Tuning a minibinder against the N-terminal domain of RimO

The starting design is a helical minibinder of 66 residues that lays its fourth helix against a mostly helical face of the target, the MTTase N-terminal domain of the ribosomal protein uS12 methylthiotransferase RimO from Campylobacter jejuni subsp. jejuni serotype O:2. All structures and changes in binding here are computed, and none has been checked by experiment.

Target sequence: SKLYLMSLGCNKNLVDSEIMLGHLSAYELCDEPSKADVLIVNTCGFIDSAKKESINAILDLHEQRKKDSLLVVTGCLMQRYREELMKELPEVDLFTGVGDYERIDEMILKKTN

Starting binder: PSADDLVRQIKRATRRRDLRRVERLLEMLQRHPLTIGQIAELSRIALAARVPEIRAAILVGIMNNN

The two are predicted to dock like this:
């Protein structure tokens, strides 16, 4: 299975992305969203421009992705605004918070079956 | 202008794909506490938006009201 990961914002998100990748070692990393079976966006919500960037990235990946792929959104934007984003972005298949990075593979498997 | 007037103008600007106007209207709207009904209408406007940046702008406006 192929994994596309987009990490937005700061060095903390980059570190968190590396942690997630460590738990997703069974996936082959790919650099093309349209070929990925799983797409993860690690969002940033520190300031309004970062919020807009994160939402635009989510929508852009949704337009590029395969019909049967899984779109996963995580990061600090999700931690603070989970319920709003779940209502307003029905395109997203799985929302996870920063506390879920070590369980990310389990959560993805639940959604794919 | 009232919150209802601003929401109506945001709907019109969204249909016209006018991002700059939507952003200005959302900035003015920040000063108004929004009712559940006004938030629901903004949600409907955002979901109908053809320009992704407009949808993102409206969603951030909803998020910042909470």
């Amino acid at each position: 299975s192929k994994l596309y990961l987009m990490s937005l914002g700061c060095n903390k998100n980059l570190v968190d992305s590396e942690i997630m990748l460590g738990h997703l070692s069974a996936y082959e990393l790919c650099d093309e969203p349209s070929k990925a079976d799983v797409l993860i966006v690690n969002t940033c919500g520190f300031i309004d421009s970062a919020k807009k960037e994160s939402i635009n990235a989510i929508l852009d990946l949704h337009e590029q992705r395969k019909k049967d792929s899984l779109l996963v959104v995580t990061g600090c934007l999700m931690q603070r605004y989970r319920e709003e984003l779940m209502k307003e972005l029905p395109e997203v298949d799985l929302f996870t918070g920063v506390g879920d990075y070590e369980r990310i593979d389990e959560m993805i498997l639940k959604k794919t079956n | 202008p009232s919150a209802d007037d601003l929401v109506r103008q945001i709907k019109r600007a969204t249909r016209r794909r006018d991002l700059r106007r939507v952003e200005r209207l959302l900035e003015m709207l920040q000063r108004h506490p929004l009712t559940i009904g006004q938030i629901a209408e903004l949600s409907r406007i955002a979901l109908a938006a053809r320009v992704p940046e407009i949808r993102a702008a409206i969603l951030v406006g909803i998020m910042n009201n909470n």

On that helix, the binder's Ala56, Leu59, Val60 and Met63 cover a patch that includes the target's Lys51, Ile55, Leu77, Tyr81 and Leu89. Polar contacts surround it: binder Arg55 and Glu23 form salt bridges with target Glu91 and Lys52, respectively, and binder Asn64 hydrogen-bonds to target Asp48 and Lys51. From helix 3, binder Ser43 reaches target Glu88 and binder Leu47 rests on target Pro90, while the binder's terminal Asn66 hydrogen-bonds to target Glu84.

Candidate 1. P52N replaces a proline in binder helix 4 that only grazes the target's Asn56 and Leu59. The mutation is predicted to be advantageous, and this becomes the current lead. The asparagine lies against target Leu59 and hydrogen-bonds to target Asp60 and Glu63. Its amide can donate to these carboxylates as proline cannot, which probably explains the gain.

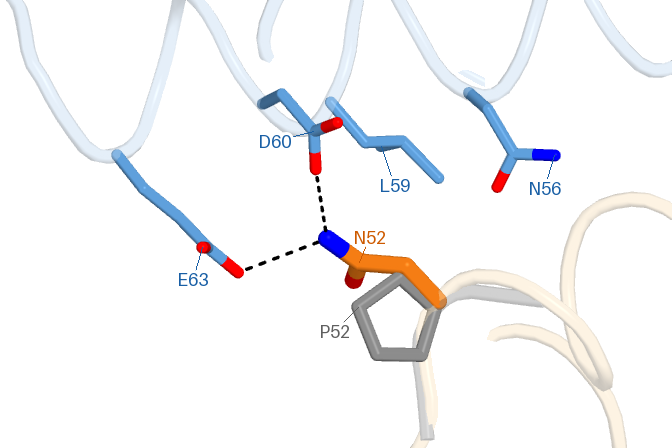
P52N with target Asn56, Leu59, Asp60 and Glu63, showing the old side chain in gray, the new one in orange and target residues in blue. Only one of the repeated predictions is pictured each time, with dashes for its possible hydrogen bonds; the text counts only contacts that most of the models share.

Candidate 2. L47T/R55K changes the leucine on target Pro90 and the arginine that touches target Leu59, Glu91 and the Glu88 backbone. It scores about level with the current lead and is not kept. The binder adopts another pose, with the threonine against target Glu63 and the lysine lacking a lasting partner, so this says little about the arginine's worth in the original arrangement.

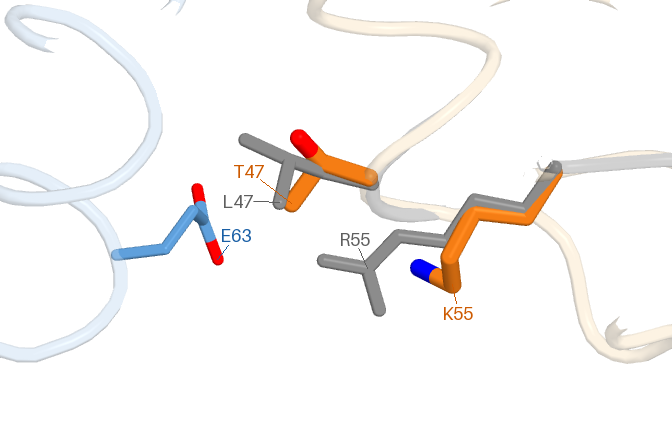
L47T/R55K with target Glu63, the old binder superimposed on the new pose.

Candidate 3. E23W puts tryptophan in binder helix 2, where glutamate pairs with target Lys52. Predicted binding is essentially unchanged, and the glutamate stays. The ring only brushes that lysine, suggesting that the salt bridge contributes little, as is common for exposed ion pairs.

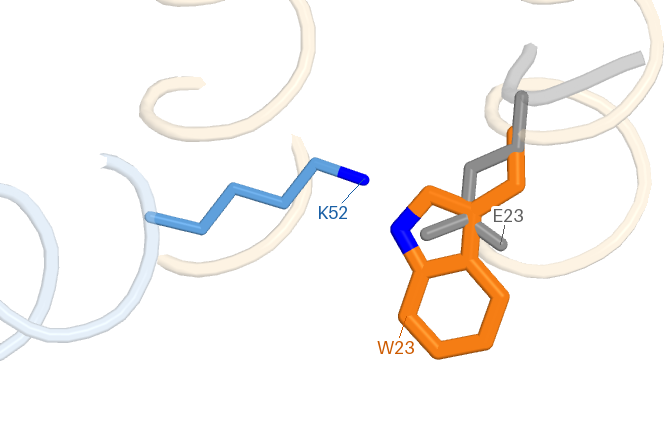
E23W beside target Lys52.

Candidate 4. L47V/I62K shortens the leucine on target Pro90 and places lysine where a helix 4 isoleucine skims target Glu88. The pair is predicted to be severely damaging and is dropped. No reliable pose emerges, so there are no new contacts to interpret. A charge at binder position 62 might disturb the binder's own packing, but this candidate cannot separate the two mutations.

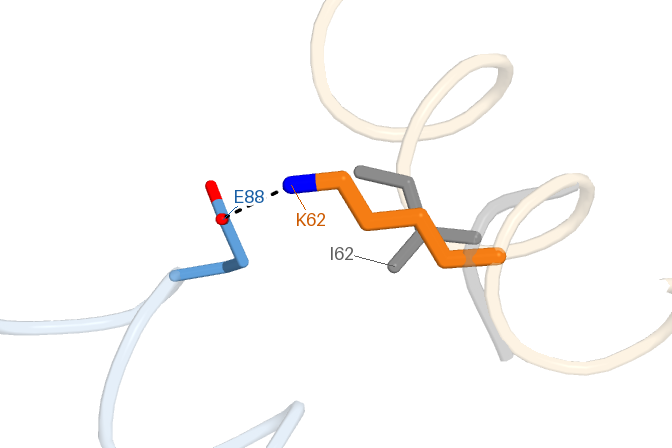
The I62K mutation beside target Glu88.

Candidate 5. E53D trims a binder glutamate that lightly touches target Asn56. The change is predicted to be tolerated without real benefit, leaving the current lead in place. Aspartate does hydrogen-bond to that asparagine, but the bond may only repay the cost of displacing water.

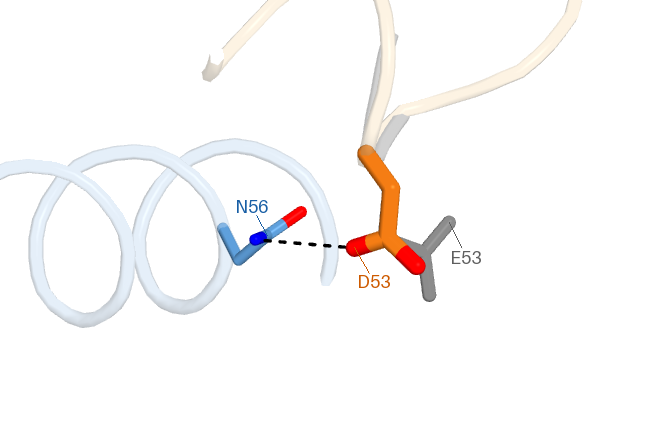
E53D beside target Asn56.

Candidate 6. A56I enlarges the helix 4 alanine that sits on target Ile55. It scores far below the current lead and is discarded. The isoleucine contacts target Lys52, Ile55, Asn56 and Leu59, yet binder Glu23 loses its salt bridge and binder Asn52 loses its hold on target Leu59 and Asp60. The branched side chain seems to wedge the surfaces apart, gaining local contacts at the expense of others.

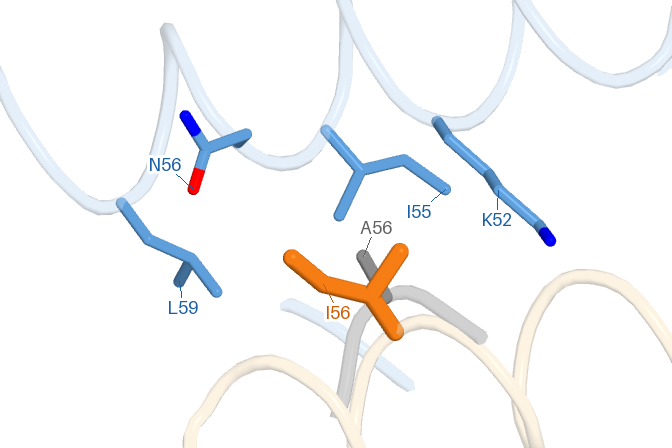
A56I among target Lys52, Ile55, Asn56 and Leu59.

Candidate 7. I62L/N64L alters the isoleucine near target Glu88 and the asparagine bonded to target Asp48 and Lys51. Binding is expected to be about the same, and neither mutation is retained. The binder sits differently, with its Leu62 meeting target Lys52 through packing and a backbone hydrogen bond, and its Leu64 finding no consistent contact. Given that shift, the asparagine cannot be assumed dispensable in the original pose.

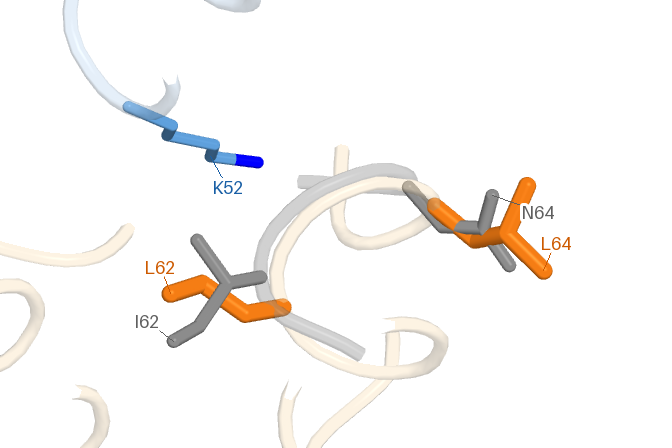
I62L/N64L with target Lys52, the old binder overlaid on the new pose.

Candidate 8. I62K/M63L combines lysine at the binder position beside target Glu88 with leucine in place of the methionine on target Lys51, Leu77 and Tyr81. Predicted binding is much weaker, so the current lead stands. The binder cannot be placed with confidence. Suspicion falls on I62K, which candidate 4 shares, although both candidates carry a second mutation.

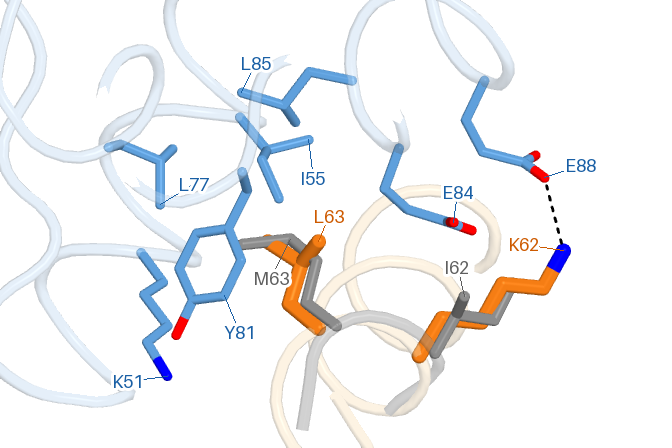
I62K/M63L with target Lys51, Ile55, Leu77, Tyr81, Glu84, Leu85 and Glu88.

Candidate 9. N52H exchanges the asparagine that touches target Leu59 and bonds to target Asp60 and Glu63. The result scores on a par with the current lead, which keeps asparagine. Histidine preserves the hydrogen bonds to both carboxylates and lies against all these residues, while binder Ala56 picks up target Lys52. The polar bonds appear to matter more than the added packing.

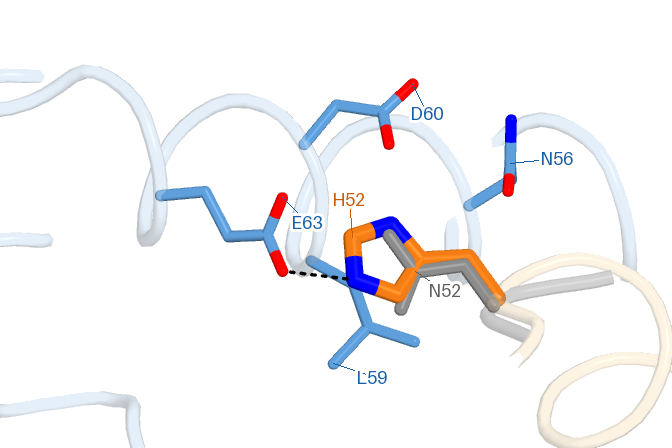
N52H with target Asn56, Leu59, Asp60 and Glu63.

Candidate 10. N52W swaps the same asparagine, facing target Leu59, Asp60 and Glu63, for tryptophan. This is expected to be a weaker binder and is set aside. The indole covers those residues but hydrogen-bonds to neither acid, and shielding carboxylates from water without supplying a partner is likely to be costly.

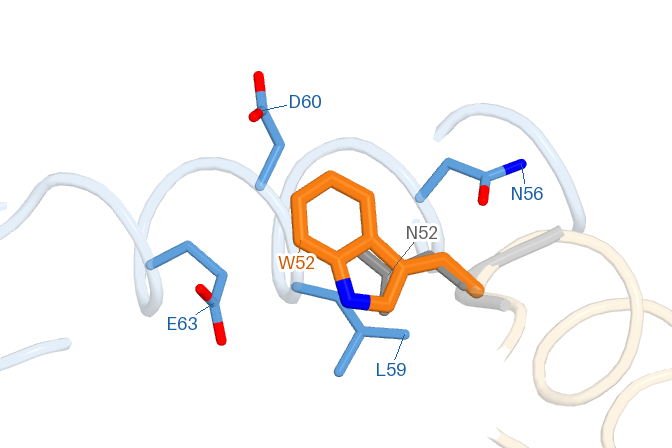
N52W with target Asn56, Leu59, Asp60 and Glu63.

Candidate 11. L47F substitutes an aromatic ring for the helix 3 leucine on target Pro90. It is predicted to be tolerated, with no clear gain, and is not carried forward. Phenylalanine rests on the same proline, so extra hydrophobic bulk apparently adds little here.

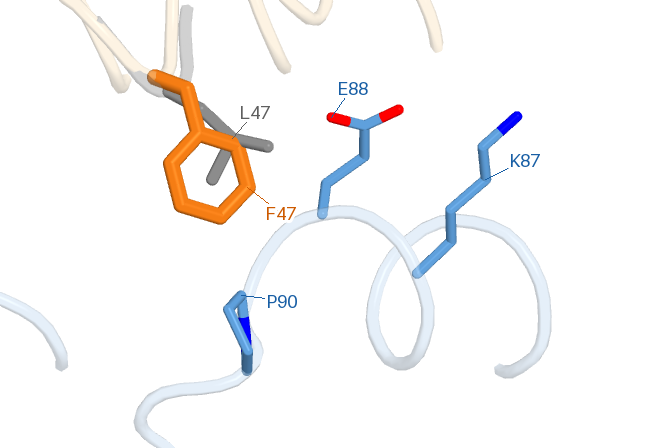
L47F with target Lys87, Glu88 and Pro90.

Candidate 12. N52Y brings tyrosine to the site where binder asparagine touches target Leu59 and bridges target Asp60 and Glu63. The mutation is predicted to destabilize the complex, and asparagine remains. Tyrosine keeps contact with target Leu59 and bonds to target Glu63, but the bond to Asp60 is gone. Across proline, asparagine, histidine, tryptophan and tyrosine, the favored residues are those that hydrogen-bond to both acids, which is plausibly what this site rewards.

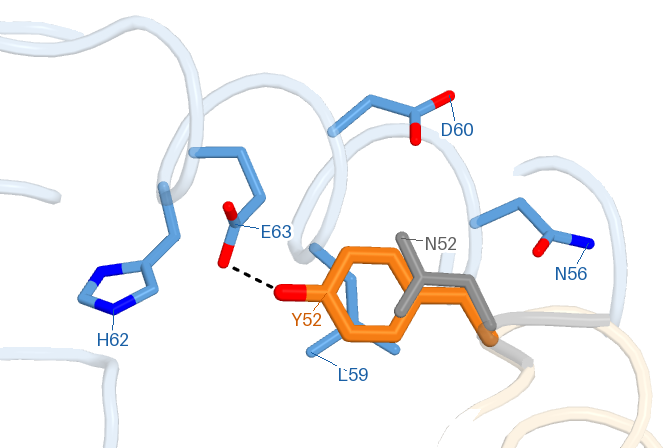
N52Y with target Asn56, Leu59, Asp60, His62 and Glu63.

Candidate 13. S43A/A57Y removes the binder hydroxyl bonded to target Glu88 and enlarges an alanine that scarcely reaches target Lys52. The pair scores below the current lead and is rejected. In an altered pose, binder Ala43 grazes target Asn56 and Leu59, and the tyrosine has no persistent target contact. Either the lost bond or the added bulk could be responsible.

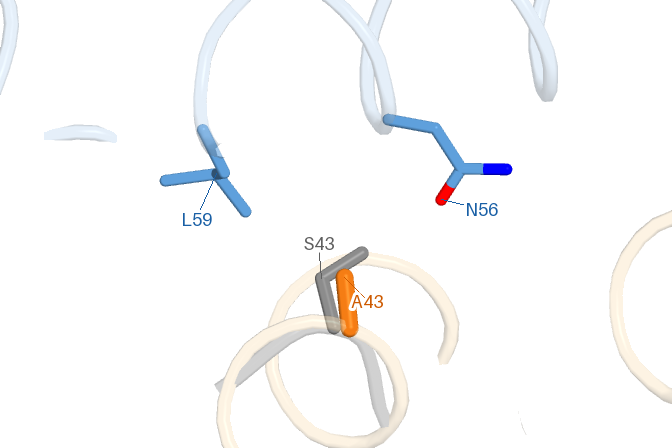
S43A with target Asn56 and Leu59, the old binder superimposed on the new pose.

Candidate 14. M63L alone replaces the helix 4 methionine lying on target Lys51, Leu77 and Tyr81. Predicted binding is stronger, making P52N/M63L the current lead. Leucine keeps target Tyr81 but otherwise turns to target Glu84 and Leu85, and binder Ala56 gains contact with target Asn56. The less flexible side chain may fit this patch more snugly. Candidate 8 differs from this one only by I62K, which ties its large predicted loss to the lysine.

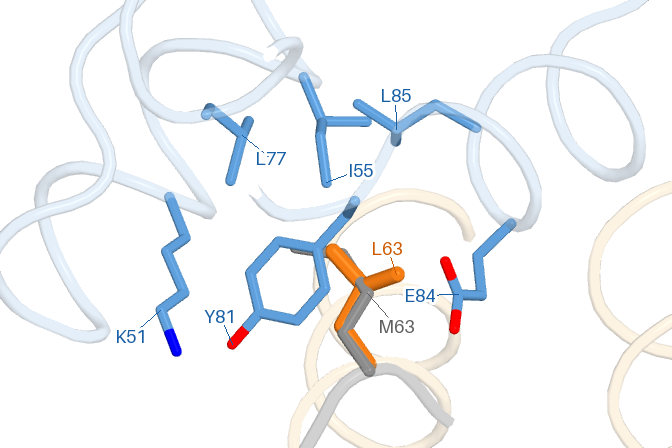
M63L with target Lys51, Ile55, Leu77, Tyr81, Glu84 and Leu85.

Candidate 15. S43H puts histidine where the helix 3 serine hydrogen-bonds to target Glu88. It is predicted to destabilize the complex greatly and is not adopted. Histidine still bonds to that glutamate and also presses against it, so the contacts do not explain the loss. Crowding is one possibility.

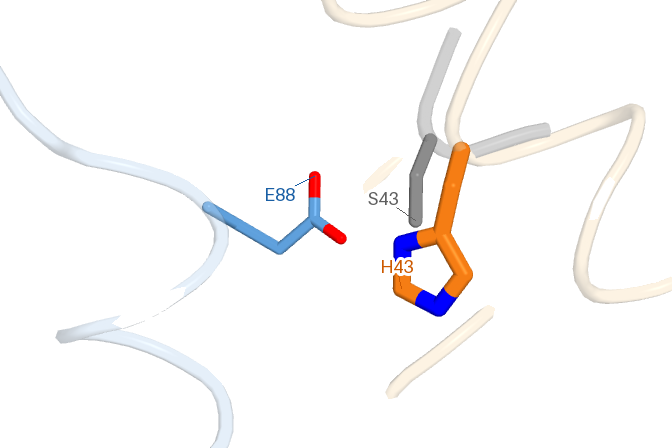
S43H beside target Glu88.

Candidate 16. S43L replaces the same serine, the partner of target Glu88, with leucine. This is expected to be a far weaker binder, and serine stays. No dependable pose is found. Leucine is both larger and unable to hydrogen-bond through its side chain, and together with the histidine result this suggests that space is limited.

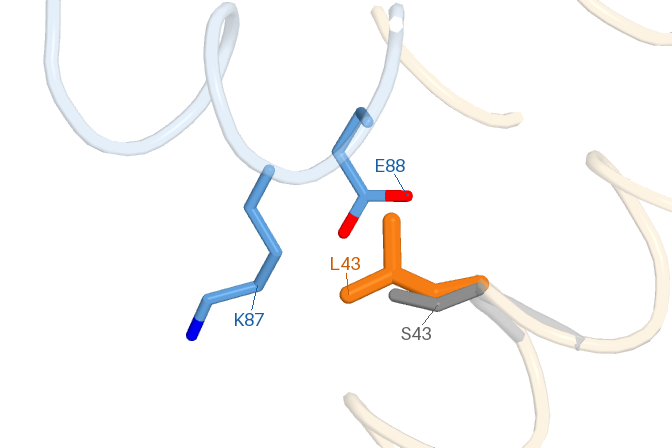
S43L with target Lys87 and Glu88, the variant overlaid on the earlier design's pose.

Candidate 17. L47R/N66Q changes the leucine on target Pro90 and the terminal asparagine that touches and hydrogen-bonds to target Glu84. Together they are predicted to stabilize the complex, and both join the current lead. Arginine still lies on the proline and adds a hydrogen bond to the backbone of target Lys87, while glutamine touches target Glu84 without the former bond. Arginine's aliphatic stem and polar tip offer a plausible explanation, but neither mutation is tested alone.

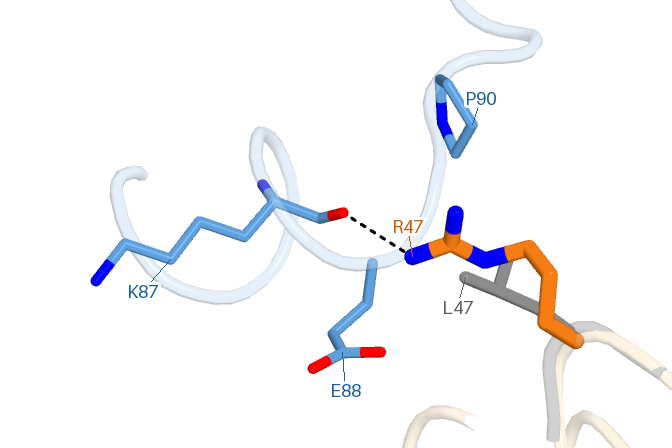
L47R with target Lys87, Glu88 and Pro90.

Candidate 18. G37A adds a methyl group at a binder helix 3 position with no regular target contact. Predicted binding hardly moves, and glycine is retained. Alanine does not engage the target either, and its greater helix propensity brings no evident benefit.

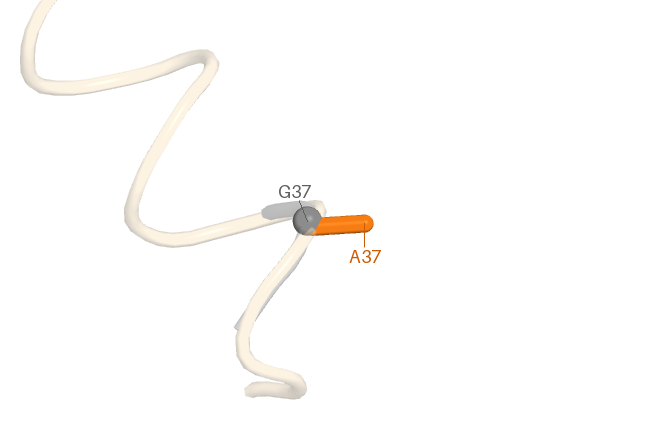
G37A, with no target residue near enough to be drawn.

The best design overall is candidate 17, carrying L47R/P52N/M63L/N66Q. It scores far above the starting design, and its interface is predicted with confidence.

Final binder: PSADDLVRQIKRATRRRDLRRVERLLEMLQRHPLTIGQIAELSRIARAARVNEIRAAILVGILNNQ

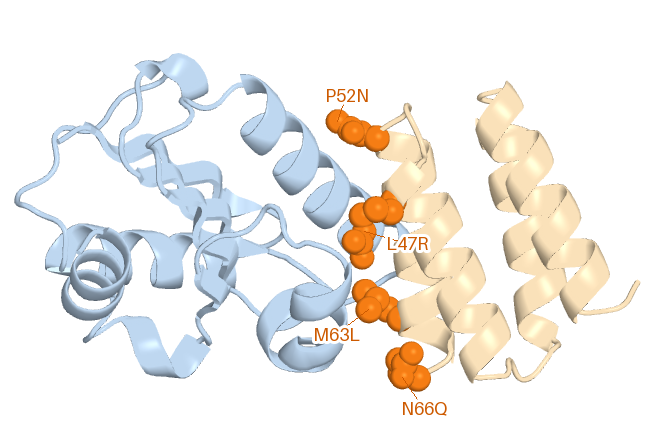
The whole final complex, with the target in pale blue, the binder in pale orange and the side chains that differ from the start as orange spheres.

The predictions favor a binder whose helix 4 fits closely against the target, with a small residue at binder position 56 over target Ile55 and leucine at binder position 63 against target Tyr81 and Leu85. Binder Leu59 and Val60 complete this core, though neither is varied. Binder position 52 does best with asparagine or histidine, which hydrogen-bond to both Asp60 and Glu63 of the target. On helix 3, the preference is for a small polar serine at position 43 facing target Glu88, and a side chain at 47 that covers target Pro90, with arginine favored when accompanied by binder Gln66. Binder Arg55 and Asn64 supply polar contacts in the preferred pose, but their individual value is unresolved.

The changes the predictions argue against are bulk at binder positions 43 and 56, lysine at 62, and large aromatic rings at 52 that give up hydrogen bonds to the acidic pair. In these models, touching more of the target is no benefit in itself, especially when it costs contacts that are already in place.